# Reading a minibinder's interface with a DUF721 protein

A phenylalanine on the target's first strand sits at the center of this site, where a strand and a helix of the binder meet. The target is a DUF721 domain-containing protein from Gammaproteobacteria, and the binder is an 82-residue minibinder.

Target sequence: MAVEFNRVKEGEFLRLLKTRAINKVIANQSTERNKFHVIAIIANTQTAFTVRHGRVDELRTWRLDQLAALLNKHGVTRFDVQMRGYSDSKK

Starting binder: NELAEAIPANGKFPTDLSSAKAIRRSIRRAKRRIRILKRIRRREGATAEIDNFIPFLEIIIEILRGELPKKEAEEAAEALKQ

Predicted complex (target, then binder):
């Protein structure tokens, strides 16, 4: 099962959320502590999407509350949160 | 061209989730690309293209790391059924 990861602009990402069957939505913590990227994995598909800015290729981030509001506005009622560093830390 | 080998023209990154071995290979491929990009950045200076692709690969690695133990458990359980 091959999965191709893509970067899309926010508008296309939101259209995909509304038009495709979504397997999973993940908020992935960025290097900025309180900011998160979003990833959607399409059900029964070879594709995953994350969001880039519209004028540059830089990945879009949000505060978690902002991201939750955006996702909920577009019909998403569940998403996973993936935090950085805890599982990668050595004590 | 070393940069073109690390960042495909279409800007996408294919992975393989069919087995734990395939997931580990995809993680290694992504990590190798990050190492190449960091080497180019150190030698020739940062560019937006490099600085934007590295975080994309890092996200992919984290997603794959999340899937790996699930696949490992599935394979281990299947092996015990022999």
């Amino acid at each position: 099962m091959a999965v191709e990861f893509n970067r899309v602009k926010e508008g296309e990402f939101l259209r995909l959320l509304k038009t495709r069957a979504i397997n999973k939505v993940i908020a992935n913590q960025s290097t900025e502590r309180n900011k998160f990227h979003v990833i959607a994995i399409i059900a029964n598909t070879q594709t995953a999407f994350t969001v880039r800015h519209g004028r540059v290729d830089e990945l879009r981030t949000w505060r978690l509350d902002q991201l939750a509001a955006l996702l909920n506005k577009h019909g998403v009622t569940r998403f996973d949160v993936q935090m950085r560093g805890y599982s990668d830390s050595k004590k | 061209n070393e940069l073109a080998e690390a960042i495909p023209a279409n800007g996408k990154f294919p992975t393989d989730l069919s087995s734990a071995k395939a997931i580990r290979r995809s993680i290694r491929r992504a990590k190798r690309r990050i190492r190449i990009l960091k080497r180019i950045r150190r030698r020739e200076g940062a560019t937006a293209e490099i600085d934007n692709f590295i975080p994309f690969l890092e996200i992919i690695i984290e997603i794959l790391r999340g899937e790996l133990p699930k696949k490992e458990a599935e394979e281990a359980a299947e092996a015990l059924k022999q």

Every verdict on binding here comes from prediction rather than measurement, as does every structure. Each mutant is built from and compared with the current lead, initially the starting binder. Residues belong to the binder unless marked as the target's.

## The paired strand and helix 3

Pro14Tyr and Phe56Trp replace a strand proline that grazes target Val3 and Glu4, and a helix ring resting on target Phe5, Asn6, Arg7 and Thr50. The mutant ranks far worse. Trp56 keeps those partners and Tyr14 offers little, while Ile63 loses target Ile26, so the larger ring may nudge the helix.

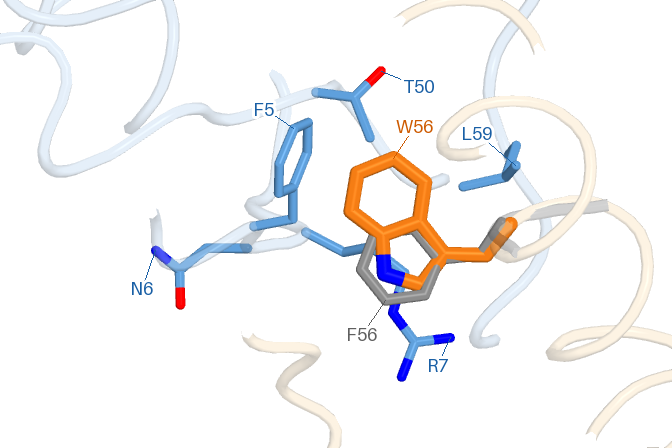
Phe56Trp, with the old side chain gray, the new one orange, and target residues including Phe5, Arg7 and Thr50 blue. In every panel, a dashed line is a polar contact in that particular model; the text counts only contacts that most of the models share.

In the loop before the strand, Gly11's backbone hydrogen-bonds to target Arg7, while Lys12 touches target Asn6 and salt-bridges to target Glu4. Gly11Asp with Lys12Tyr is predicted to be severely damaging. No reliable bound arrangement emerges, so lost flexibility or charge pairing is only a guess.

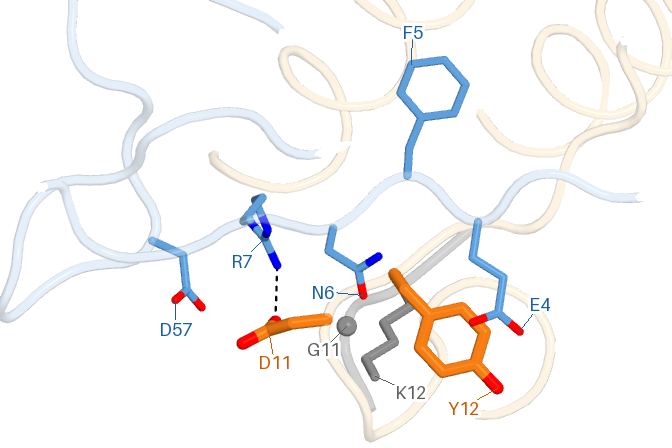
Gly11Asp and Lys12Tyr near target Glu4, Asn6 and Arg7.

Thr15Val alters a strand residue that hydrogen-bonds to target Val3 and touches target Phe5; Asn52Arg alters a helix residue against target Asp57 and Glu58. The pair is computed to be unfavorable. Arg52 gains a salt bridge to target Asp57, but valine lacks threonine's hydroxyl bond to the target backbone, which may matter more.

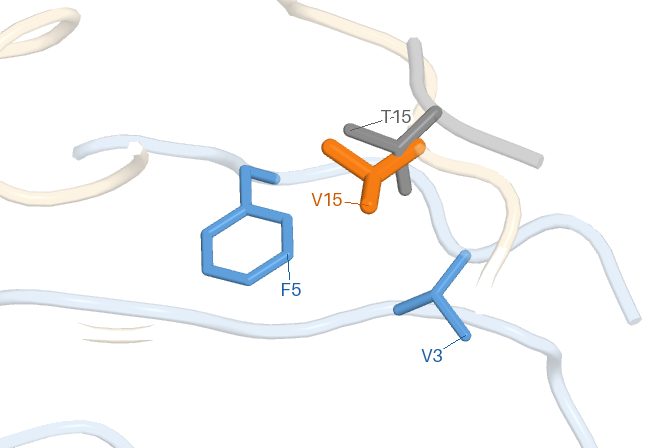
Thr15Val beside target Val3 and Phe5.

On the helix, Phe53 leans on target Arg7 and Glu62's backbone bonds to target Gln82. Phe53Trp with Glu62His ranks much worse. Trp53 keeps its partner and His62 adds hydrogen bonds to target Asn28 and Met83. Gly11 loses its bond to target Arg7, but otherwise the contacts explain little.

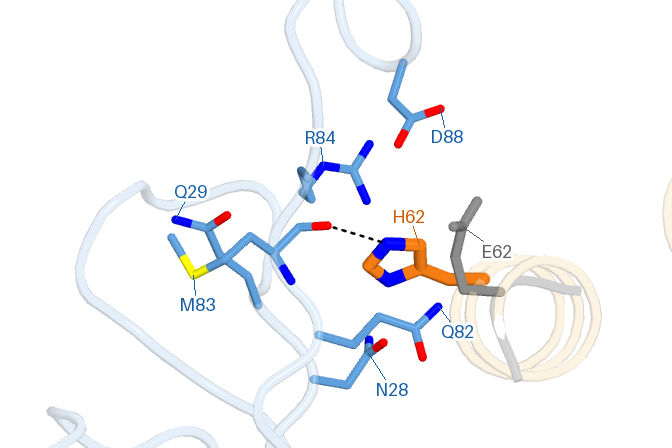
Glu62His among target Asn28, Gln82, Met83 and Arg84.

Ile63His and Glu67His change helix residues that respectively contact target Phe5 and Ile26 and brush target Lys24. The result is computed to be strongly unfavorable. His63 retains only target Phe5, and His67 finds no lasting partner. A polar ring probably suits this hydrophobic patch poorly.

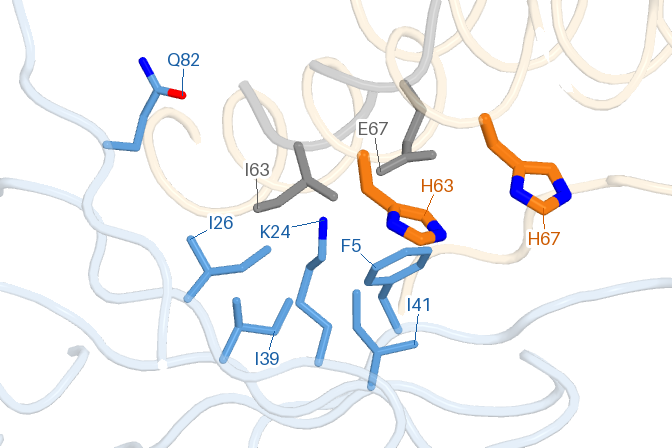
Ile63His and Glu67His facing target Phe5, Lys24 and Ile26.

Lys12Asp removes the lysine paired with target Glu4, while Thr15Val removes the hydroxyl bonded to target Val3. This mutant ranks worse. Val15 preserves the backbone pairing, but Asp12 places one acid beside another. Repulsion and the missing hydroxyl could both contribute.

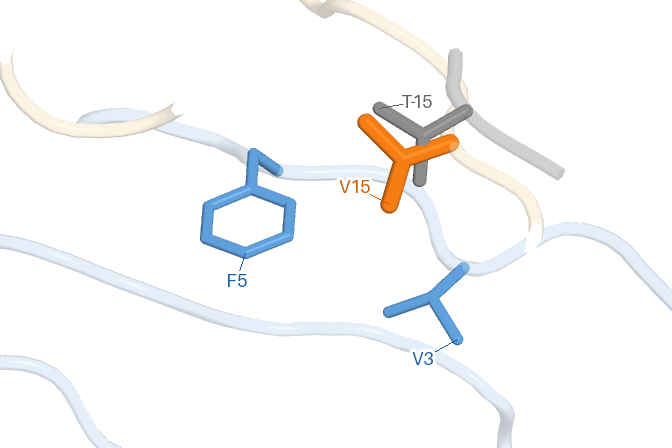
Thr15Val against target Val3 and Phe5.

In mid-helix, Ile59 covers target His37 and Ile39, and Ile60 meets target Phe5. Combining Ile59Val with Ile60Tyr is predicted to be highly damaging. The binder cannot be placed with confidence; shrinking one side chain while enlarging its neighbor may spoil the fit.

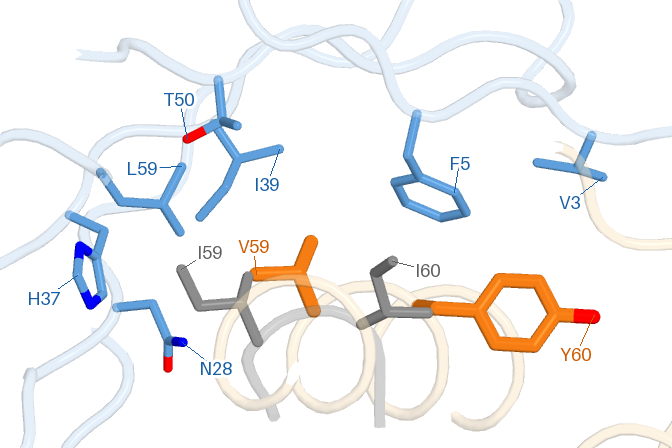
Ile59Val and Ile60Tyr near target Phe5, His37 and Ile39.

Thr15Leu replaces the threonine bonded to target Val3, and Ser18Ile a loop serine skimming target Met1. Together they rank far worse. Leu15 contacts target Val3 and Phe5, while Ile18 stays marginal. Extra hydrocarbon apparently does not substitute for the hydroxyl, though Ile18 may share the blame.

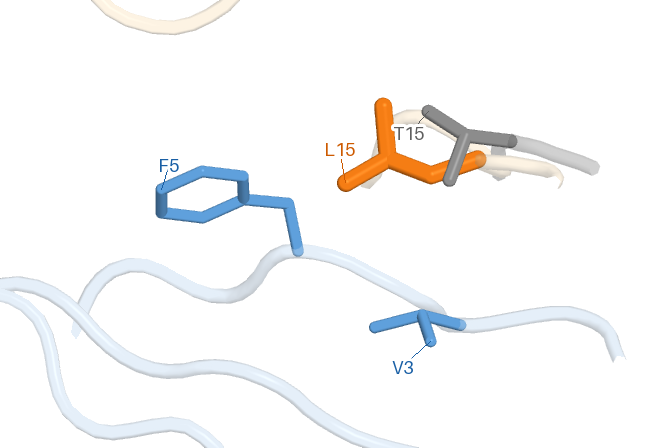
Thr15Leu alongside target Val3 and Phe5.

## The hydrophobic center and the neighboring strand

Ile63Val trims the side chain on target Phe5 and Ile26, and Arg65His changes a helix residue without a stable partner. The mutant is computed to be favorable and becomes the current lead. Val63 adds target Ile39, Ile59 reaches target Leu59, and His65 grazes the target's tail. The smaller valine may let the helix settle, although its effect is not isolated.

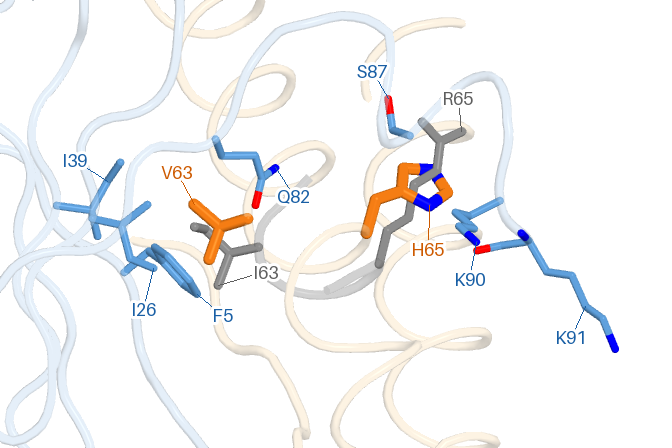
Ile63Val and Arg65His with target Phe5, Ile26, Ile39 and Ser87.

Phe13 pairs with target Phe5 through its backbone, and Ile59 now touches target His37, Ile39 and Leu59. Phe13Val with Ile59Met is predicted to be advantageous, and both carry forward. Val13 keeps the pairing and Met59 extends to target Thr50, though Lys12 loses its salt bridge. Valine's preference for strands and methionine's flexible reach are both plausible reasons.

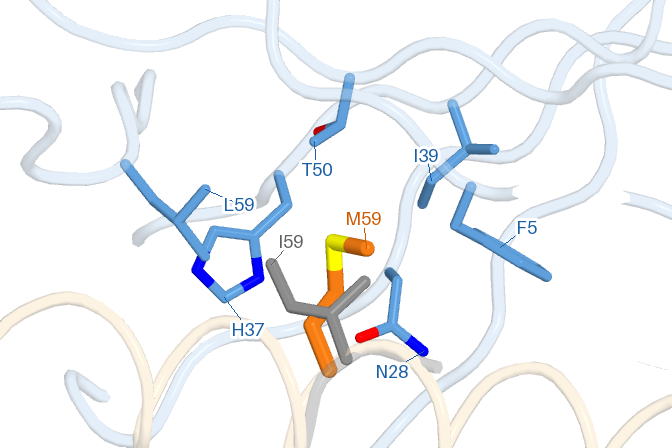
Ile59Met among target His37, Ile39, Thr50 and Leu59.

Val13Leu enlarges the residue paired with target Phe5, while Met59Ile withdraws the methionine reaching target Thr50. The combination ranks much worse. Backbone pairing survives, but the contact with target Thr50 disappears, as does Thr15's side-chain hydrogen bond. That fits either explanation above without separating them.

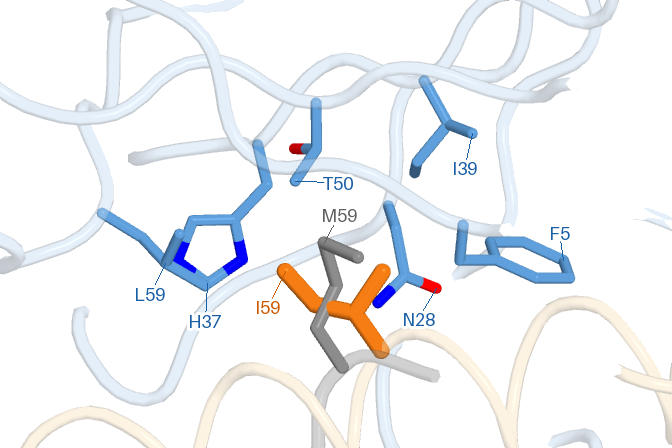
Met59Ile facing target His37, Ile39 and Thr50.

Met59Asn puts a polar group at that same packed position, and Lys70Tyr removes a helix lysine bridging to target Asp80 near target Lys24. The pair is predicted to be damaging. Asn59 hydrogen-bonds to target Asn28 but misses target Thr50, and Tyr70 has no consistent contact. The new bonds seemingly fail to repay the lost packing and salt bridge.

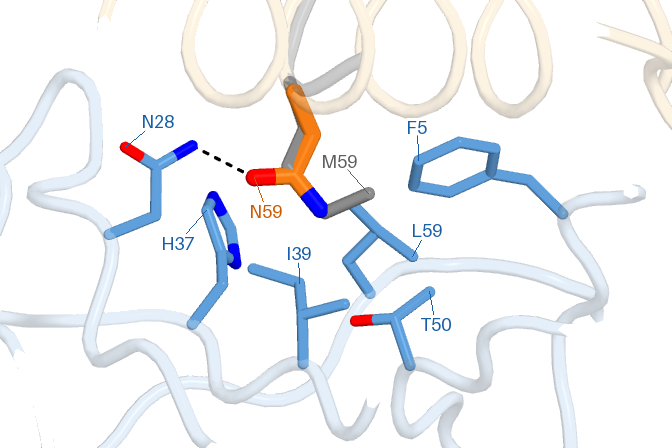
Met59Asn near target Asn28, His37 and Thr50.

Back on the strand, Val13 pairs with target Phe5 and Pro14 lightly touches target Val3 and Glu4. Val13Arg with Pro14Ile is computed to be very unfavorable. Arg13 salt-bridges to target Glu4, but the binder shifts, losing backbone bonds to target Phe5 and Met1. Strand alignment probably matters more than the added charge pair.

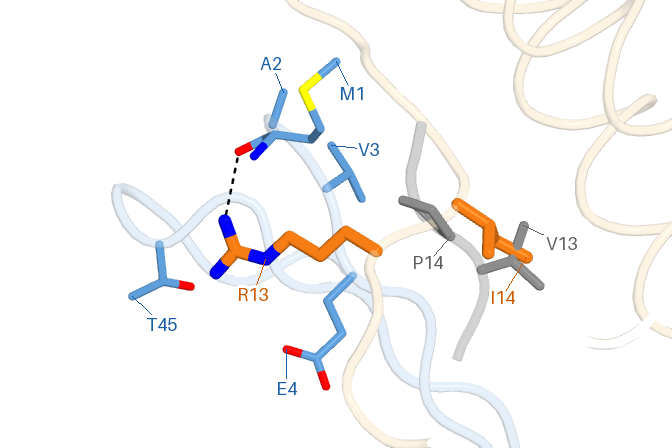
Val13Arg and Pro14Ile near target Ala2, Val3 and Glu4, with the old binder laid onto the new pose.

Ile7Asn changes a loop residue with no regular target contact, and Lys12Asp replaces the lysine lying along target Glu4 and Asn6. This ranks far worse than the current lead. Asp12 loses that packing and again sits near a like charge. Asn7 remains unengaged, so any cost there may lie in the binder's own fold.

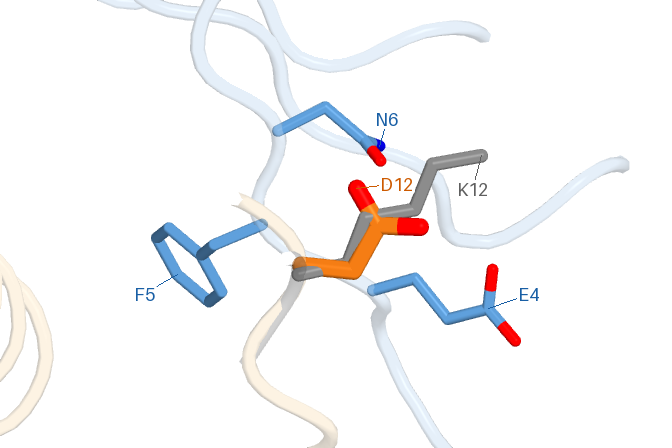
Lys12Asp beside target Glu4 and Asn6.

## The target's acidic loop and the interface rim

Asn52Tyr replaces the residue on target Asp57 and Glu58, while His65Arg restores arginine where histidine now touches target Ser87. The mutant ranks better and takes over as the current lead. Tyr52 also covers target Val56, while Arg65 has no persistent partner. Elsewhere, Glu62 meets target Arg84 and Glu67 bonds to target Gln82. The ring's broader coverage of the loop is a likely contributor.

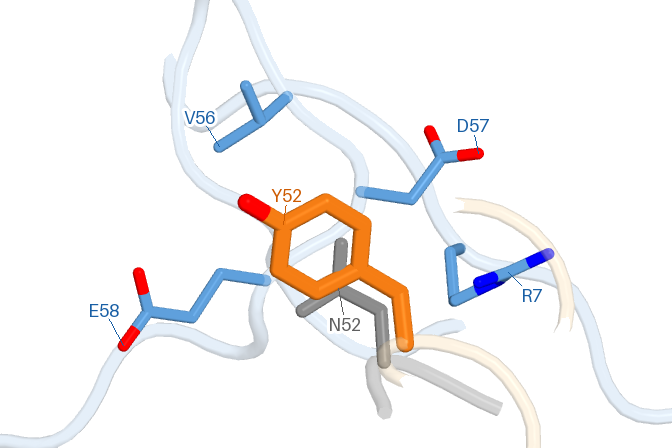
Asn52Tyr against target Val56, Asp57 and Glu58.

Ser18 only brushes target Met1, and Pro69 in the helix makes no sustained contact. Ser18Ile with Pro69Trp is computed to be unfavorable. Ile18 settles against target Met1, but Glu62 and Glu67 lose their newly gained contacts. Trp69 finds no partner and may instead disturb the helix.

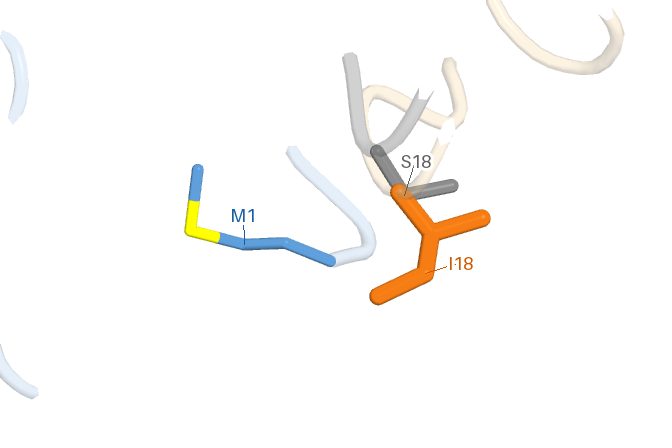
Ser18Ile next to target Met1.

Tyr52Asn removes the ring from target Val56, Asp57 and Glu58, and Lys70Glu reverses the charge between target Lys24 and Asp80. The pair is predicted to be tolerated, ranking about level, so the current lead stays. Asn52 bonds to the backbone of target Val56, while Glu70 pairs with target Lys24 and sits near target Asp80. Either charge meets both attraction and repulsion here, though the mutations could also offset each other.

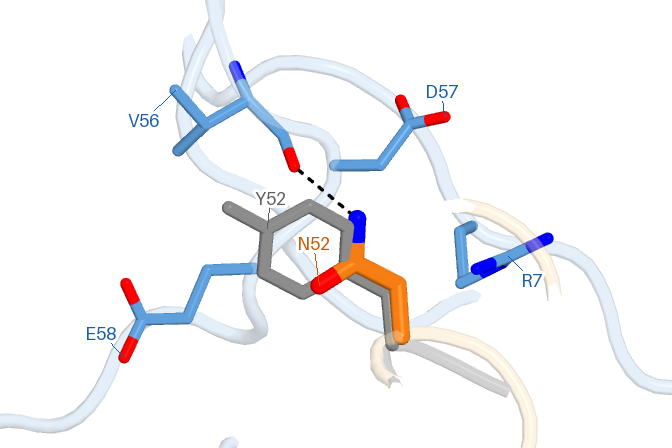
Tyr52Asn by target Val56, Asp57 and Glu58.

Pro69Trp and Glu72Gly both change helix positions without a steady hold on the target. The mutant ranks worse. Neither replacement engages, and Glu67 again loses its bond to target Gln82. An indirect effect on helix shape or stability seems plausible, as glycine tends to loosen helices.

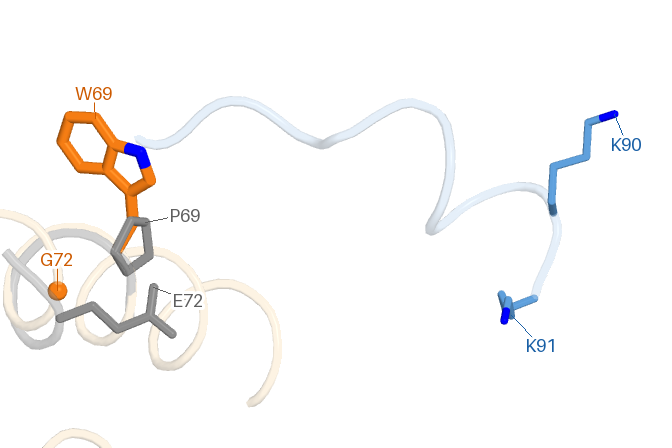
Pro69Trp and Glu72Gly with target Lys90 and Lys91.

Leu17 bonds through its backbone to target Met1 and touches target Val3; Glu67 salt-bridges to target Lys24 and hydrogen-bonds to target Gln82. Leu17Phe with Glu67Trp is predicted to be damaging. Phe17 adds target Phe5, and Trp67 lies against target Lys24, Ile26 and Ile41. The added packing may not compensate for the lost polar bonds.

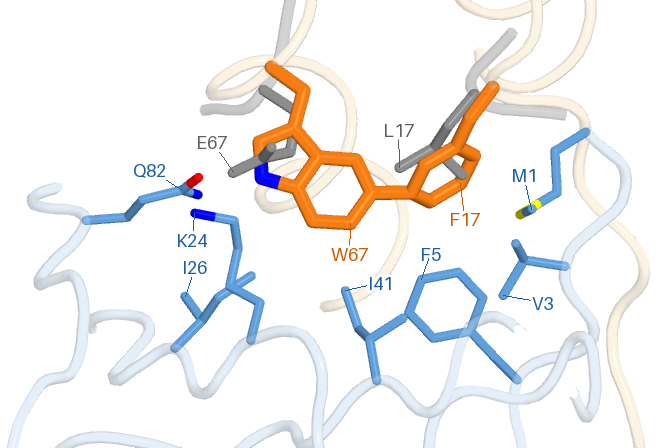
Leu17Phe and Glu67Trp near target Val3, Phe5, Lys24 and Ile26.

## The interface as a whole

The best design overall carries Phe13Val, Asn52Tyr, Ile59Met and Ile63Val. It ranks far better than the start, and its interface is predicted with confidence.

Final binder: NELAEAIPANGKVPTDLSSAKAIRRSIRRAKRRIRILKRIRRREGATAEIDYFIPFLEMIIEVLRGELPKKEAEEAAEALKQ

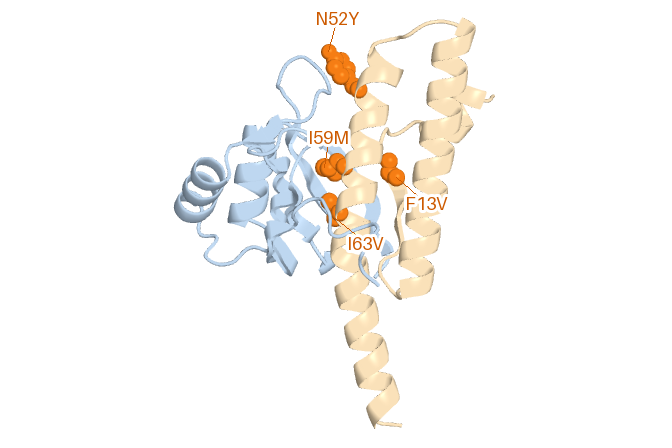
The final complex, with the target pale blue, the binder pale orange, and side chains that differ from the start as orange spheres.

The predictions favor a binder whose backbone at positions 13, 15 and 17 pairs with target Phe5, Val3 and Met1. Compact valine suits 13, threonine supplies a hydroxyl bond at 15, and lysine at 12 suits the neighborhood of target Glu4.

On the helix, they favor a fitted hydrophobic face around target Phe5: phenylalanine at 56, flexible methionine at 59, isoleucine at 60 and small valine at 63. At the rim, the best design has Tyr52 over the acidic loop and Glu67 engaging target Lys24 and Gln82, although Asn52 with Glu70 ranks similarly.

Because the mutations come in pairs, these individual preferences are inferences. The predictions argue against aspartate at 12, losing the hydroxyl at 15, polar residues at 59 or 63, and bulky aromatics added at 53, 56, 60, 67 or 69, even when new contacts appear.